# Nanobody design against a Lachnospiraceae stress protein

Target, a stress protein from Lachnospiraceae (possibly a single domain): MLKHIVMWNIKKEVKDVEKVKREAKEAIEGLYGKVPAIQKITFVTETLPSSNMDVAVIAEVKDEEALKAYATHPLHVEAGEKFIRPFMENRSCIDFFY

Starting nanobody, numbered sequentially along the chain: DVQLQESGGGLVQAGGSLRLSCAASGSLDSNYVLGWWRQAPGKEREFVARIGLGDDIYLADSVKGRFTISIDSAENTLALQMNRLKPEDTAVYYCFATYYNEYWGQGTQVTVSS

Structure prediction before any mutation:
């Protein structure tokens, strides 16, 4: 199994942070069952005070081929365009087998 | 890593045209989703156009019929042809590529005077 974790901060100029978090979570988690490569997906919006990142996606896929299928899937591309890229900065990613 | 560099921005009168180019370090193969985004002062960054897998072209409603996106594989460049420019098209335009990671250019300023 491969775990794909991406973290962001929300841009300072975002006015309604709670709306951005809610809509991103709904859109990203809603890819489950629509993007066949996704085994599990969670969008984290509630963090502890020790966190220096605001939100994260945790996706589980079978292997690197499945990661490619996830990354390039039209629904995933659209969700990123609408709900992530306008509002997020400081993107950090880690991919690993477990 | 992919490095992206935009060119072709500038000042143009309303109704005019500009062609933006984006040069990439490395090959722009069919696995990448390639595109253009823009950000006007005081606004959030917005989608303009993309070329995806299967050569699917998608344009934002605000630019349909005026802008054309293309790839020149011989030159390894992504292009945005912008026609019938309006003052509301004034923005910094960013080249964008994604596969496993996201890559952004530094941006090129487009200013459309009335």
């Amino acid at each position: 199994m491969l775990k794909h974790i991406v973290m962001w901060n929300i841009k300072k100029e975002v006015k309604d942070v709670e709306k951005v978090k809610r809509e991103a979570k709904e859109a990203i988690e809603g890819l489950y069952g629509k993007v066949p490569a996704i085994q599990k997906i969670t969008f984290v919006t509630e963090t502890l005070p020790s966190s220096n990142m605001d939100v994260a996606v945790i996706a589980e896929v079978k292997d690197e081929e499945a990661l490619k299928a996830y990354a390039t899937h039209p629904l995933h591309v659209e969700a990123g365009e609408k709900f992530i890229r306008p509002f997020m900065e400081n993107r950090s990613c880690i991919d690993f087998f477990y | 890593d992919v490095q992206l560099q935009e060119s072709g921005g500038g000042l143009v009168q309303a109704g005019g045209s500009l062609r933006l180019s984006c040069a990439a370090s490395g090959s722009l193969d069919s696995n990448y989703v390639l595109g253009w985004w823009r950000q006007a002062p005081g606004k959030e960054r917005e989608f303009v156009a993309r070329i995806g897998l299967g050569d699917d072209i998608y344009l934002a409603d605000s630019v349909k019929g005026r802008f054309t996106i293309s790839i020149d594989s011989a030159e390894n460049t992504l292009a945005l042809q912008m026609n019938r420019l309006k003052p509301e098209d004034t923005a910094v335009y960013y080249c964008f590529a994604t596969y496993y990671n996201e890559y952004w250019g530094q941006g090129t300023q487009v200013t459309v005077s009335s």

All structures and effects described here were computed, and none came from binding measurements.

Mutant 1. The starting nanobody, the first template, received V33T, R50G and Y99H. V33 (CDR1) had rested on target V77, R50 (CDR2) on target V77 and E81, with a salt bridge to the latter, and Y99 (CDR3) on target K68 and T72. The set was expected to hurt. No reliable pose emerged, and the replacements could not be judged separately.

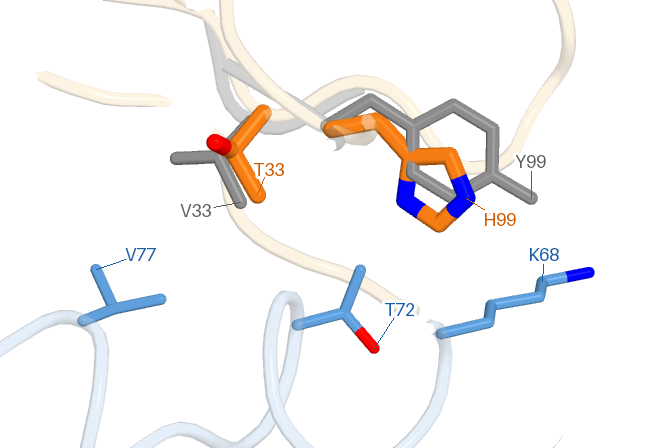
Y99H and V33T overlaid on the template's pose near target K68, T72 and V77, with old side chains gray, new ones orange and target residues blue. Here and below, any dashes link polar atoms that lie close in one sampled model; the text counts only contacts that most of the models share.

Mutant 2. R50N alone replaced the arginine that paired with target E81 and lay against V77. It was predicted to be damaging, leaving the binding mode uncertain. Asparagine, short and neutral, probably could not stand in for the salt bridge.

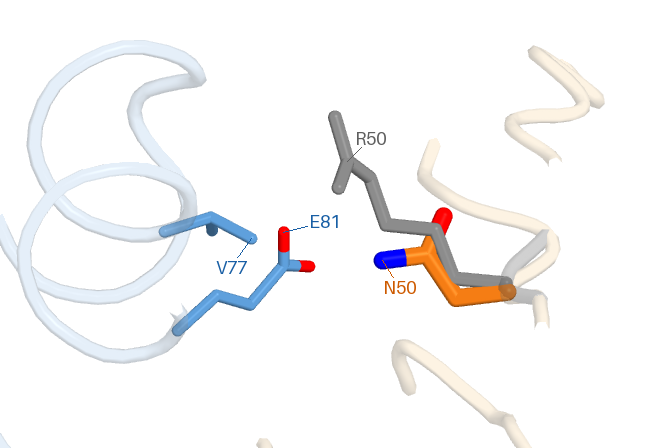
R50N overlaid on the template's pose near target V77 and E81.

Mutant 3. L53A shortened a CDR2 leucine that leaned on target T72. The replacement was predicted to be tolerated, with no real change, and was not kept. Alanine made no lasting contact, so the leucine's packing seemed dispensable.

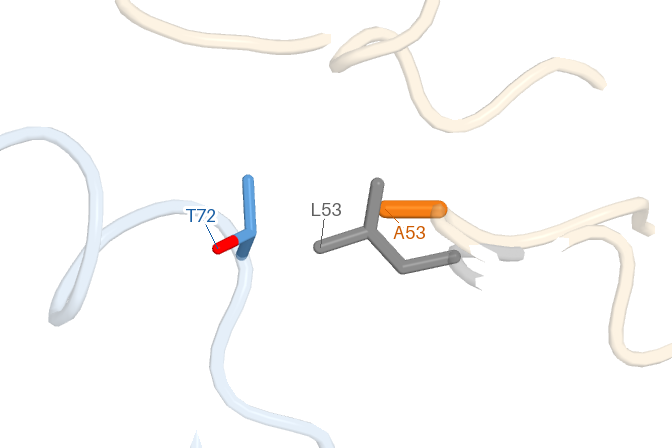
L53A near target T72.

Mutant 4. R50F put an aromatic ring in place of the arginine facing target V77 and E81. This was expected to hurt. No convincing pose was found, suggesting that hydrophobic bulk was no substitute for a positive charge beside the glutamate.

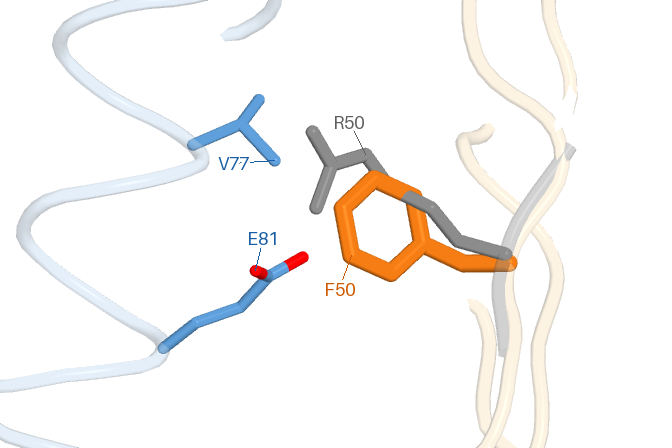
R50F overlaid on the template's pose near target V77 and E81.

Mutant 5. L28I, L53A and T98V were combined. L28 (CDR1) had no persistent contact, L53 lay on target T72, and T98 (CDR3) grazed target R85. Predicted to be highly advantageous, this mutant became the template. V98 packed on target A71, while I28 and A53 made no stable contact. Binder V33 gained target T72, Y100 gained target E64, and E102 formed a salt bridge with target R91. Hydrogen bonds from N31 to target K68 and from the Y100 backbone to target R91 disappeared, as did Y99's packing on target T72. Exchanging threonine's hydroxyl for a methyl plausibly suited the nonpolar A71, but T98V was never tested alone.

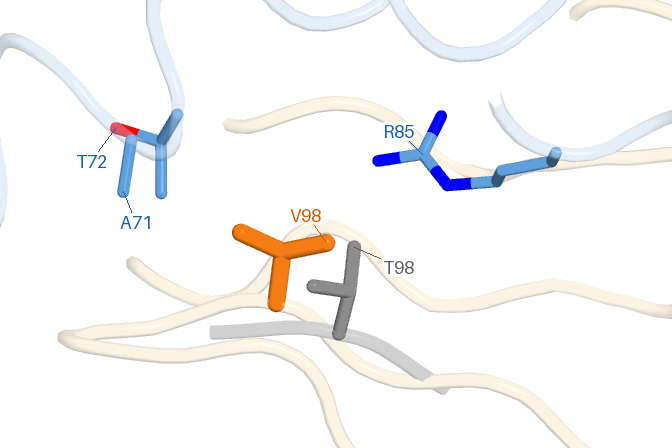
T98V near target A71, T72 and R85.

Mutant 6. Y100F removed the hydroxyl from a CDR3 tyrosine lying against target E64, L67 and K68. The change was predicted to be severely damaging, and no dependable pose remained. The hydroxyl may have suited these partly charged surroundings, although packing alone did not explain so large an effect.

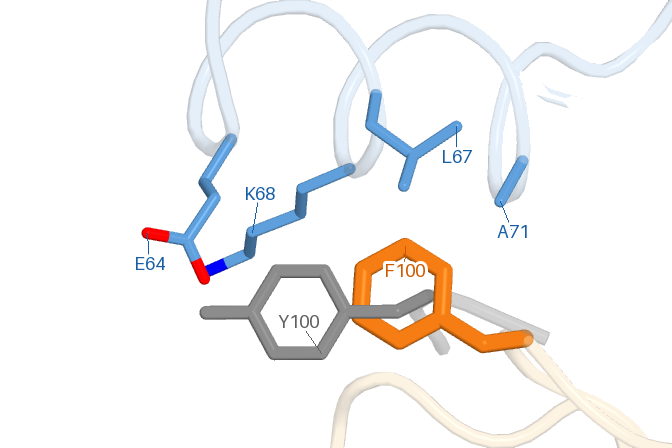
Y100F near target E64, L67, K68 and A71.

Mutant 7. N31G and Y100V altered a CDR1 asparagine that brushed target K68 and T72 and the tyrosine on target E64, L67 and K68. The pair was expected to hurt badly. The complex could not be modelled with confidence. Given mutant 6, losing the tyrosine was the likelier cause.

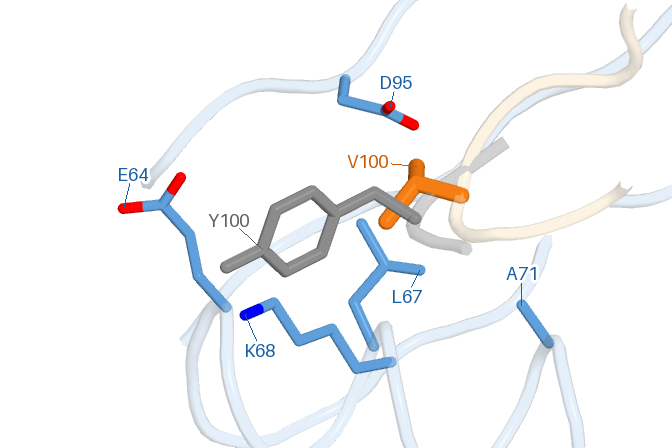
Y100V near target E64, L67, K68, A71 and D95.

Mutant 8. F96Y and Y99R changed CDR3 rings that packed on target R85 and K68, respectively. Together they were predicted to be very damaging, with no clear pose. Arginine might have repelled the target lysine, or the added hydroxyl might have fitted poorly.

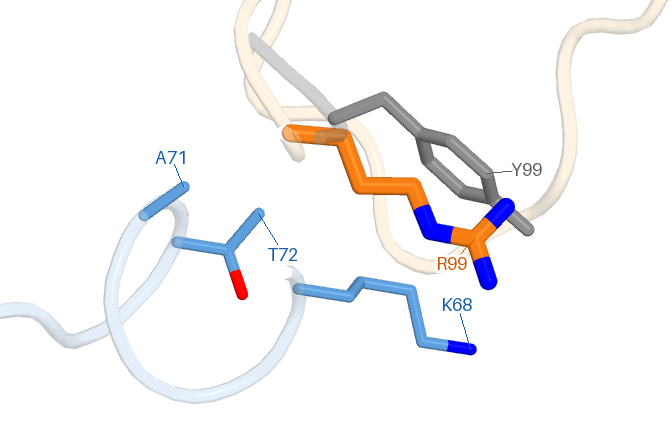
Y99R overlaid on the template's pose near target K68, A71 and T72.

Mutant 9. N101P replaced a CDR3 asparagine that hydrogen-bonded to target R91 and touched C93, a strand residue. Proline was expected to hurt greatly. The pose became unreliable, perhaps because proline cannot donate hydrogen bonds and restricts the loop's backbone.

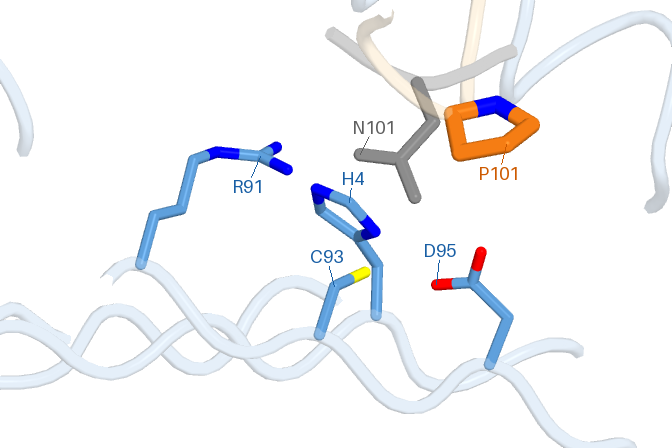
N101P overlaid on the template's pose near target H4, R91, C93 and D95.

Mutant 10. Y99G removed the side chain resting on target K68. It was predicted to be tolerated, making little difference, and the template stayed. Glycine only skimmed target K68, A71 and T72, and binder Y100 lost target L67. Binder D29 formed a salt bridge with target K68, which may have compensated.

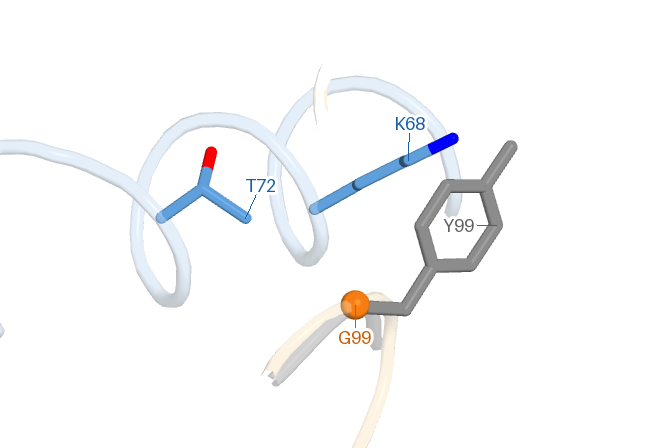
Y99G near target K68 and T72.

Mutant 11. D55G replaced a CDR2 aspartate with no regular target contact. The replacement was predicted to be advantageous and joined the template. Glycine made no stable contact either, so the contacts offered no explanation. It may have eased a turn in the loop or removed an unhelpful charge.

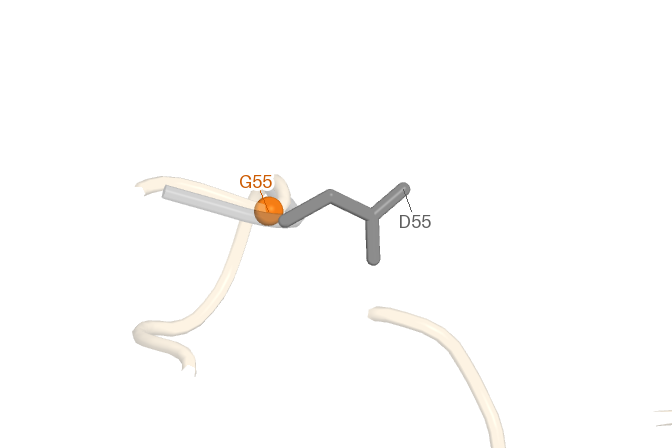
D55G, with no target residue close enough to draw.

Mutant 12. Y58K replaced a CDR2 tyrosine that had no lasting hold on the target. It was expected to hurt and was set aside. The lysine formed salt bridges with target E78 and E81, binder Y99 regained target T72, and the Y100 backbone again bonded to target R91. However, binder V33, V98 and Y100 lost their packing on target T72, A71 and E64, respectively. That rearrangement may have cost more than the salt bridges supplied.

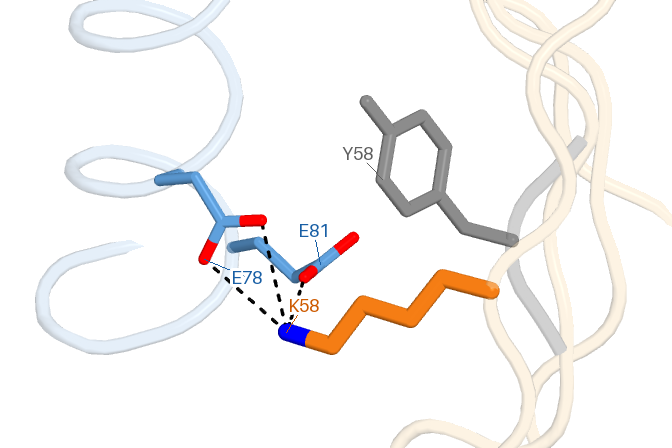
Y58K near target E78 and E81.

Mutant 13. V33W, Y99N and Y100F were introduced together. V33 had touched target T72 and V77, Y99 target K68, and Y100 target E64, L67 and K68. The combination was predicted to be strongly damaging and yielded no trustworthy pose. Y100F could have accounted for this by itself, though tryptophan may also have crowded the valine's site.

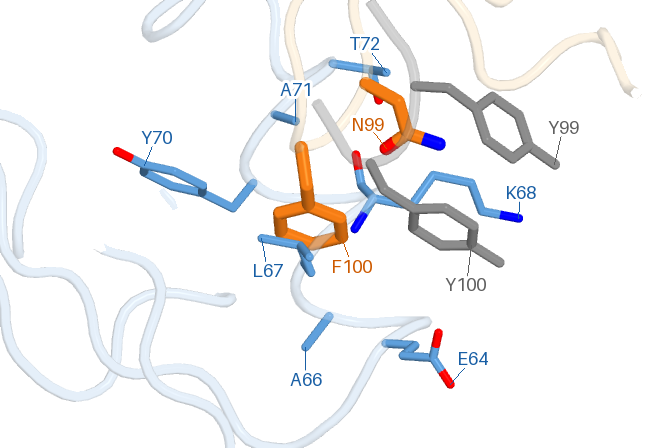
Y100F and Y99N overlaid on the template's pose near target residues including E64, L67, K68 and T72.

Mutant 14. R50K, Y99F and E102D were all conservative replacements. R50 had contacted target V77 and E81, Y99 target K68, and E102 (CDR3) had salt-bridged target R85 and R91. They were expected to hurt considerably, and the binding mode was unresolved. Charges were preserved, so side-chain reach or shape may have mattered, but no single replacement could be blamed.

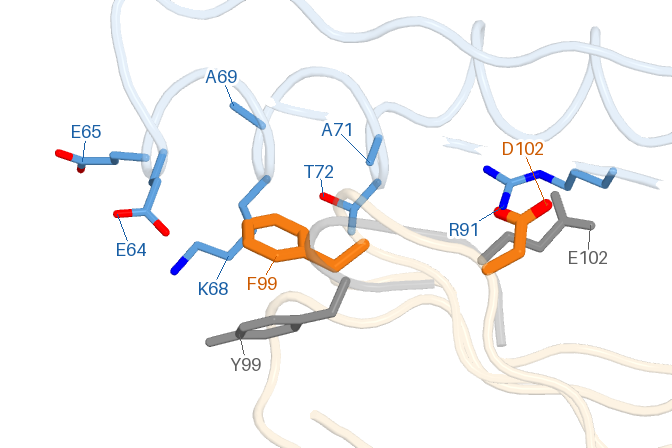
E102D and Y99F overlaid on the template's pose near target residues including K68, T72 and R91.

Mutant 15. N31Y enlarged the CDR1 residue now lying against target K68. The predicted effect was very damaging, with no credible pose. The ring was possibly too bulky for this spot.

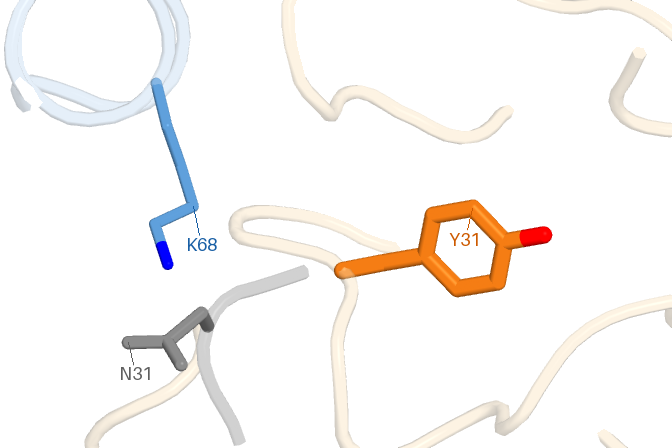
N31Y overlaid on the template's pose near target K68.

Mutant 16. Y100F was made on the template carrying G55, where the tyrosine still met target E64, L67 and K68. As in mutant 6, it was expected to hurt badly. The pose was again uncertain, reinforcing the inference that the hydroxyl mattered.

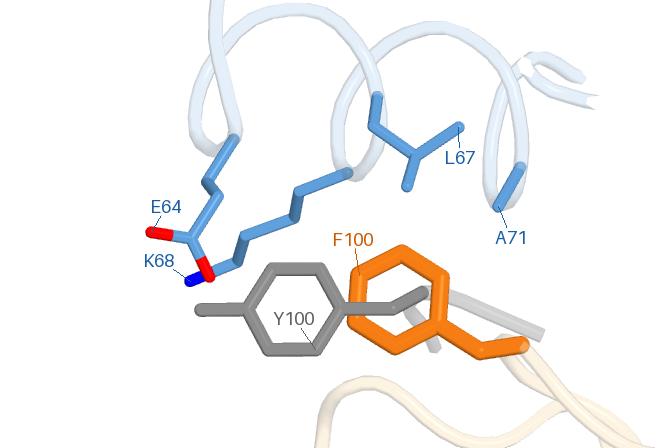
Y100F near target E64, L67, K68 and A71.

Mutant 17. V33I, R50S and N101D changed the valine on target T72 and V77, the arginine on target V77 and E81, and the asparagine on target R91 and C93. This set was predicted to be highly damaging. No firm pose emerged. Losing the salt bridge to target E81 probably contributed, as in mutants 2 and 4.

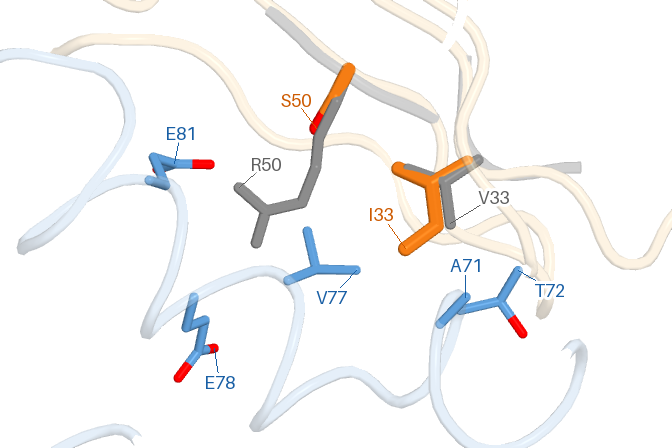
V33I and R50S overlaid on the template's pose near target A71, T72, V77, E78 and E81.

Mutant 18. N31G and Y58K were paired. N31 had packed on target K68, while Y58 had no consistent contact. The pair was expected to help and became the template. G31 just brushed target T72, and K58 formed a salt bridge with target E81, this time without the packing losses of mutant 12. Since Y58K alone was unfavorable, glycine may have given the binder room to accommodate the new bridge. N31G was not tested alone.

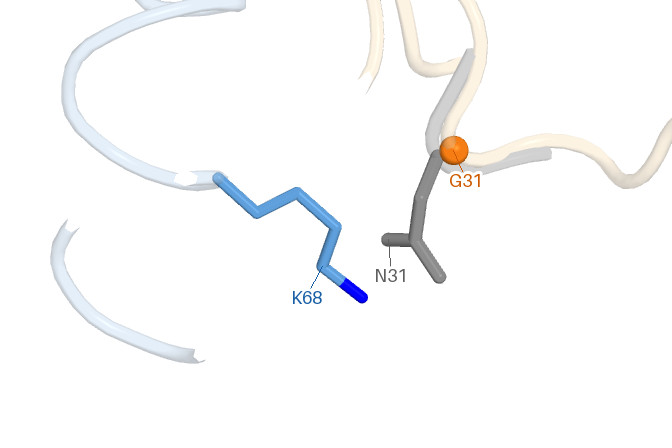
N31G near target K68.

Mutant 19. V98Y, Y100R and E102D reworked CDR3. V98 had packed on target A71, Y100 on target E64 and K68, and E102 had paired with target R85 and R91. The mutant was predicted to be severely damaging and was dropped. Y98 touched target A71 and H76, R100 made a salt bridge to target E64 and a backbone hydrogen bond to R91, and D102 kept the salt bridges. Binder R50 and A53 gained packing on target E81 and T72, respectively. However, position 100 no longer packed on target K68, V33 left target T72, and D102 and W104 lacked packing on target R85. The new contacts apparently did not make up for these losses.

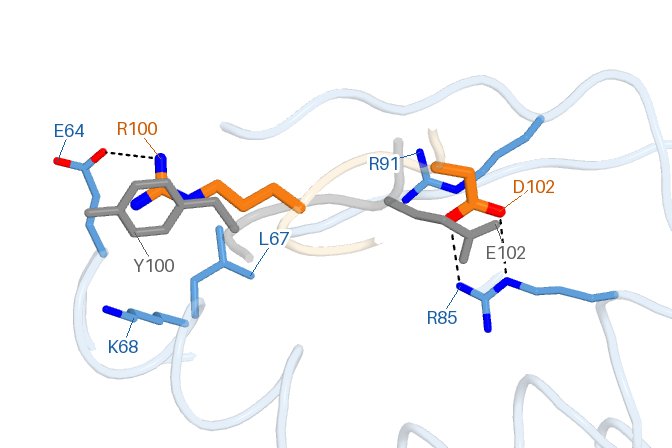
Y100R and E102D near target E64, L67, K68, R85 and R91.

The best design was mutant 18, carrying L28I, N31G, L53A, D55G, Y58K and T98V. It was predicted to be far better than the start, with a confidently modelled interface.

Final sequence: DVQLQESGGGLVQAGGSLRLSCAASGSIDSGYVLGWWRQAPGKEREFVARIGAGGDIKLADSVKGRFTISIDSAENTLALQMNRLKPEDTAVYYCFAVYYNEYWGQGTQVTVSS

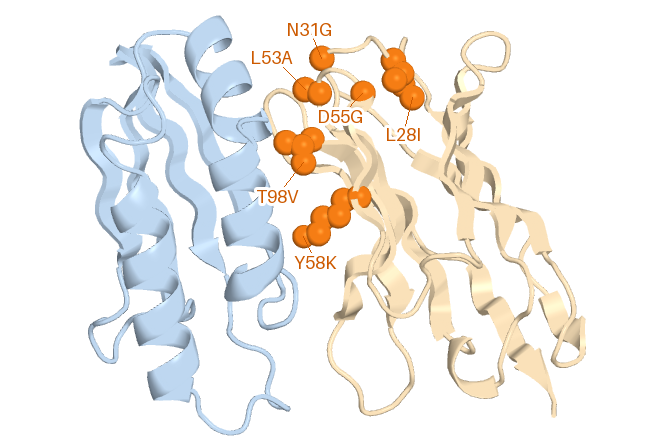
The final complex, with the target pale blue, the binder pale orange and side chains that differ from the start as orange spheres.

Against this target, the predictions favored positive charge facing target E81, from binder R50 and, when G31 accompanied it, K58. They favored tyrosine at binder position 100 against target E64 and K68, and asparagine at 101 against target R91 and C93. The best design also held glutamate at 102, bridging target R85 and R91, and compact nonpolar valines at 33 and 98 on target T72, V77 and A71. Binder F96 and framework W37, F47 and W104 supplied aromatic packing across target E81, R85 and P86, though the framework was never varied. Glycine was favored at 55, while positions 53 and 99 tolerated small residues.

The predictions argued against neutral residues at binder position 50, a bulky ring at 31, proline at 101, and replacing Y100, even with phenylalanine. They also disfavored adding salt bridges at the expense of existing packing.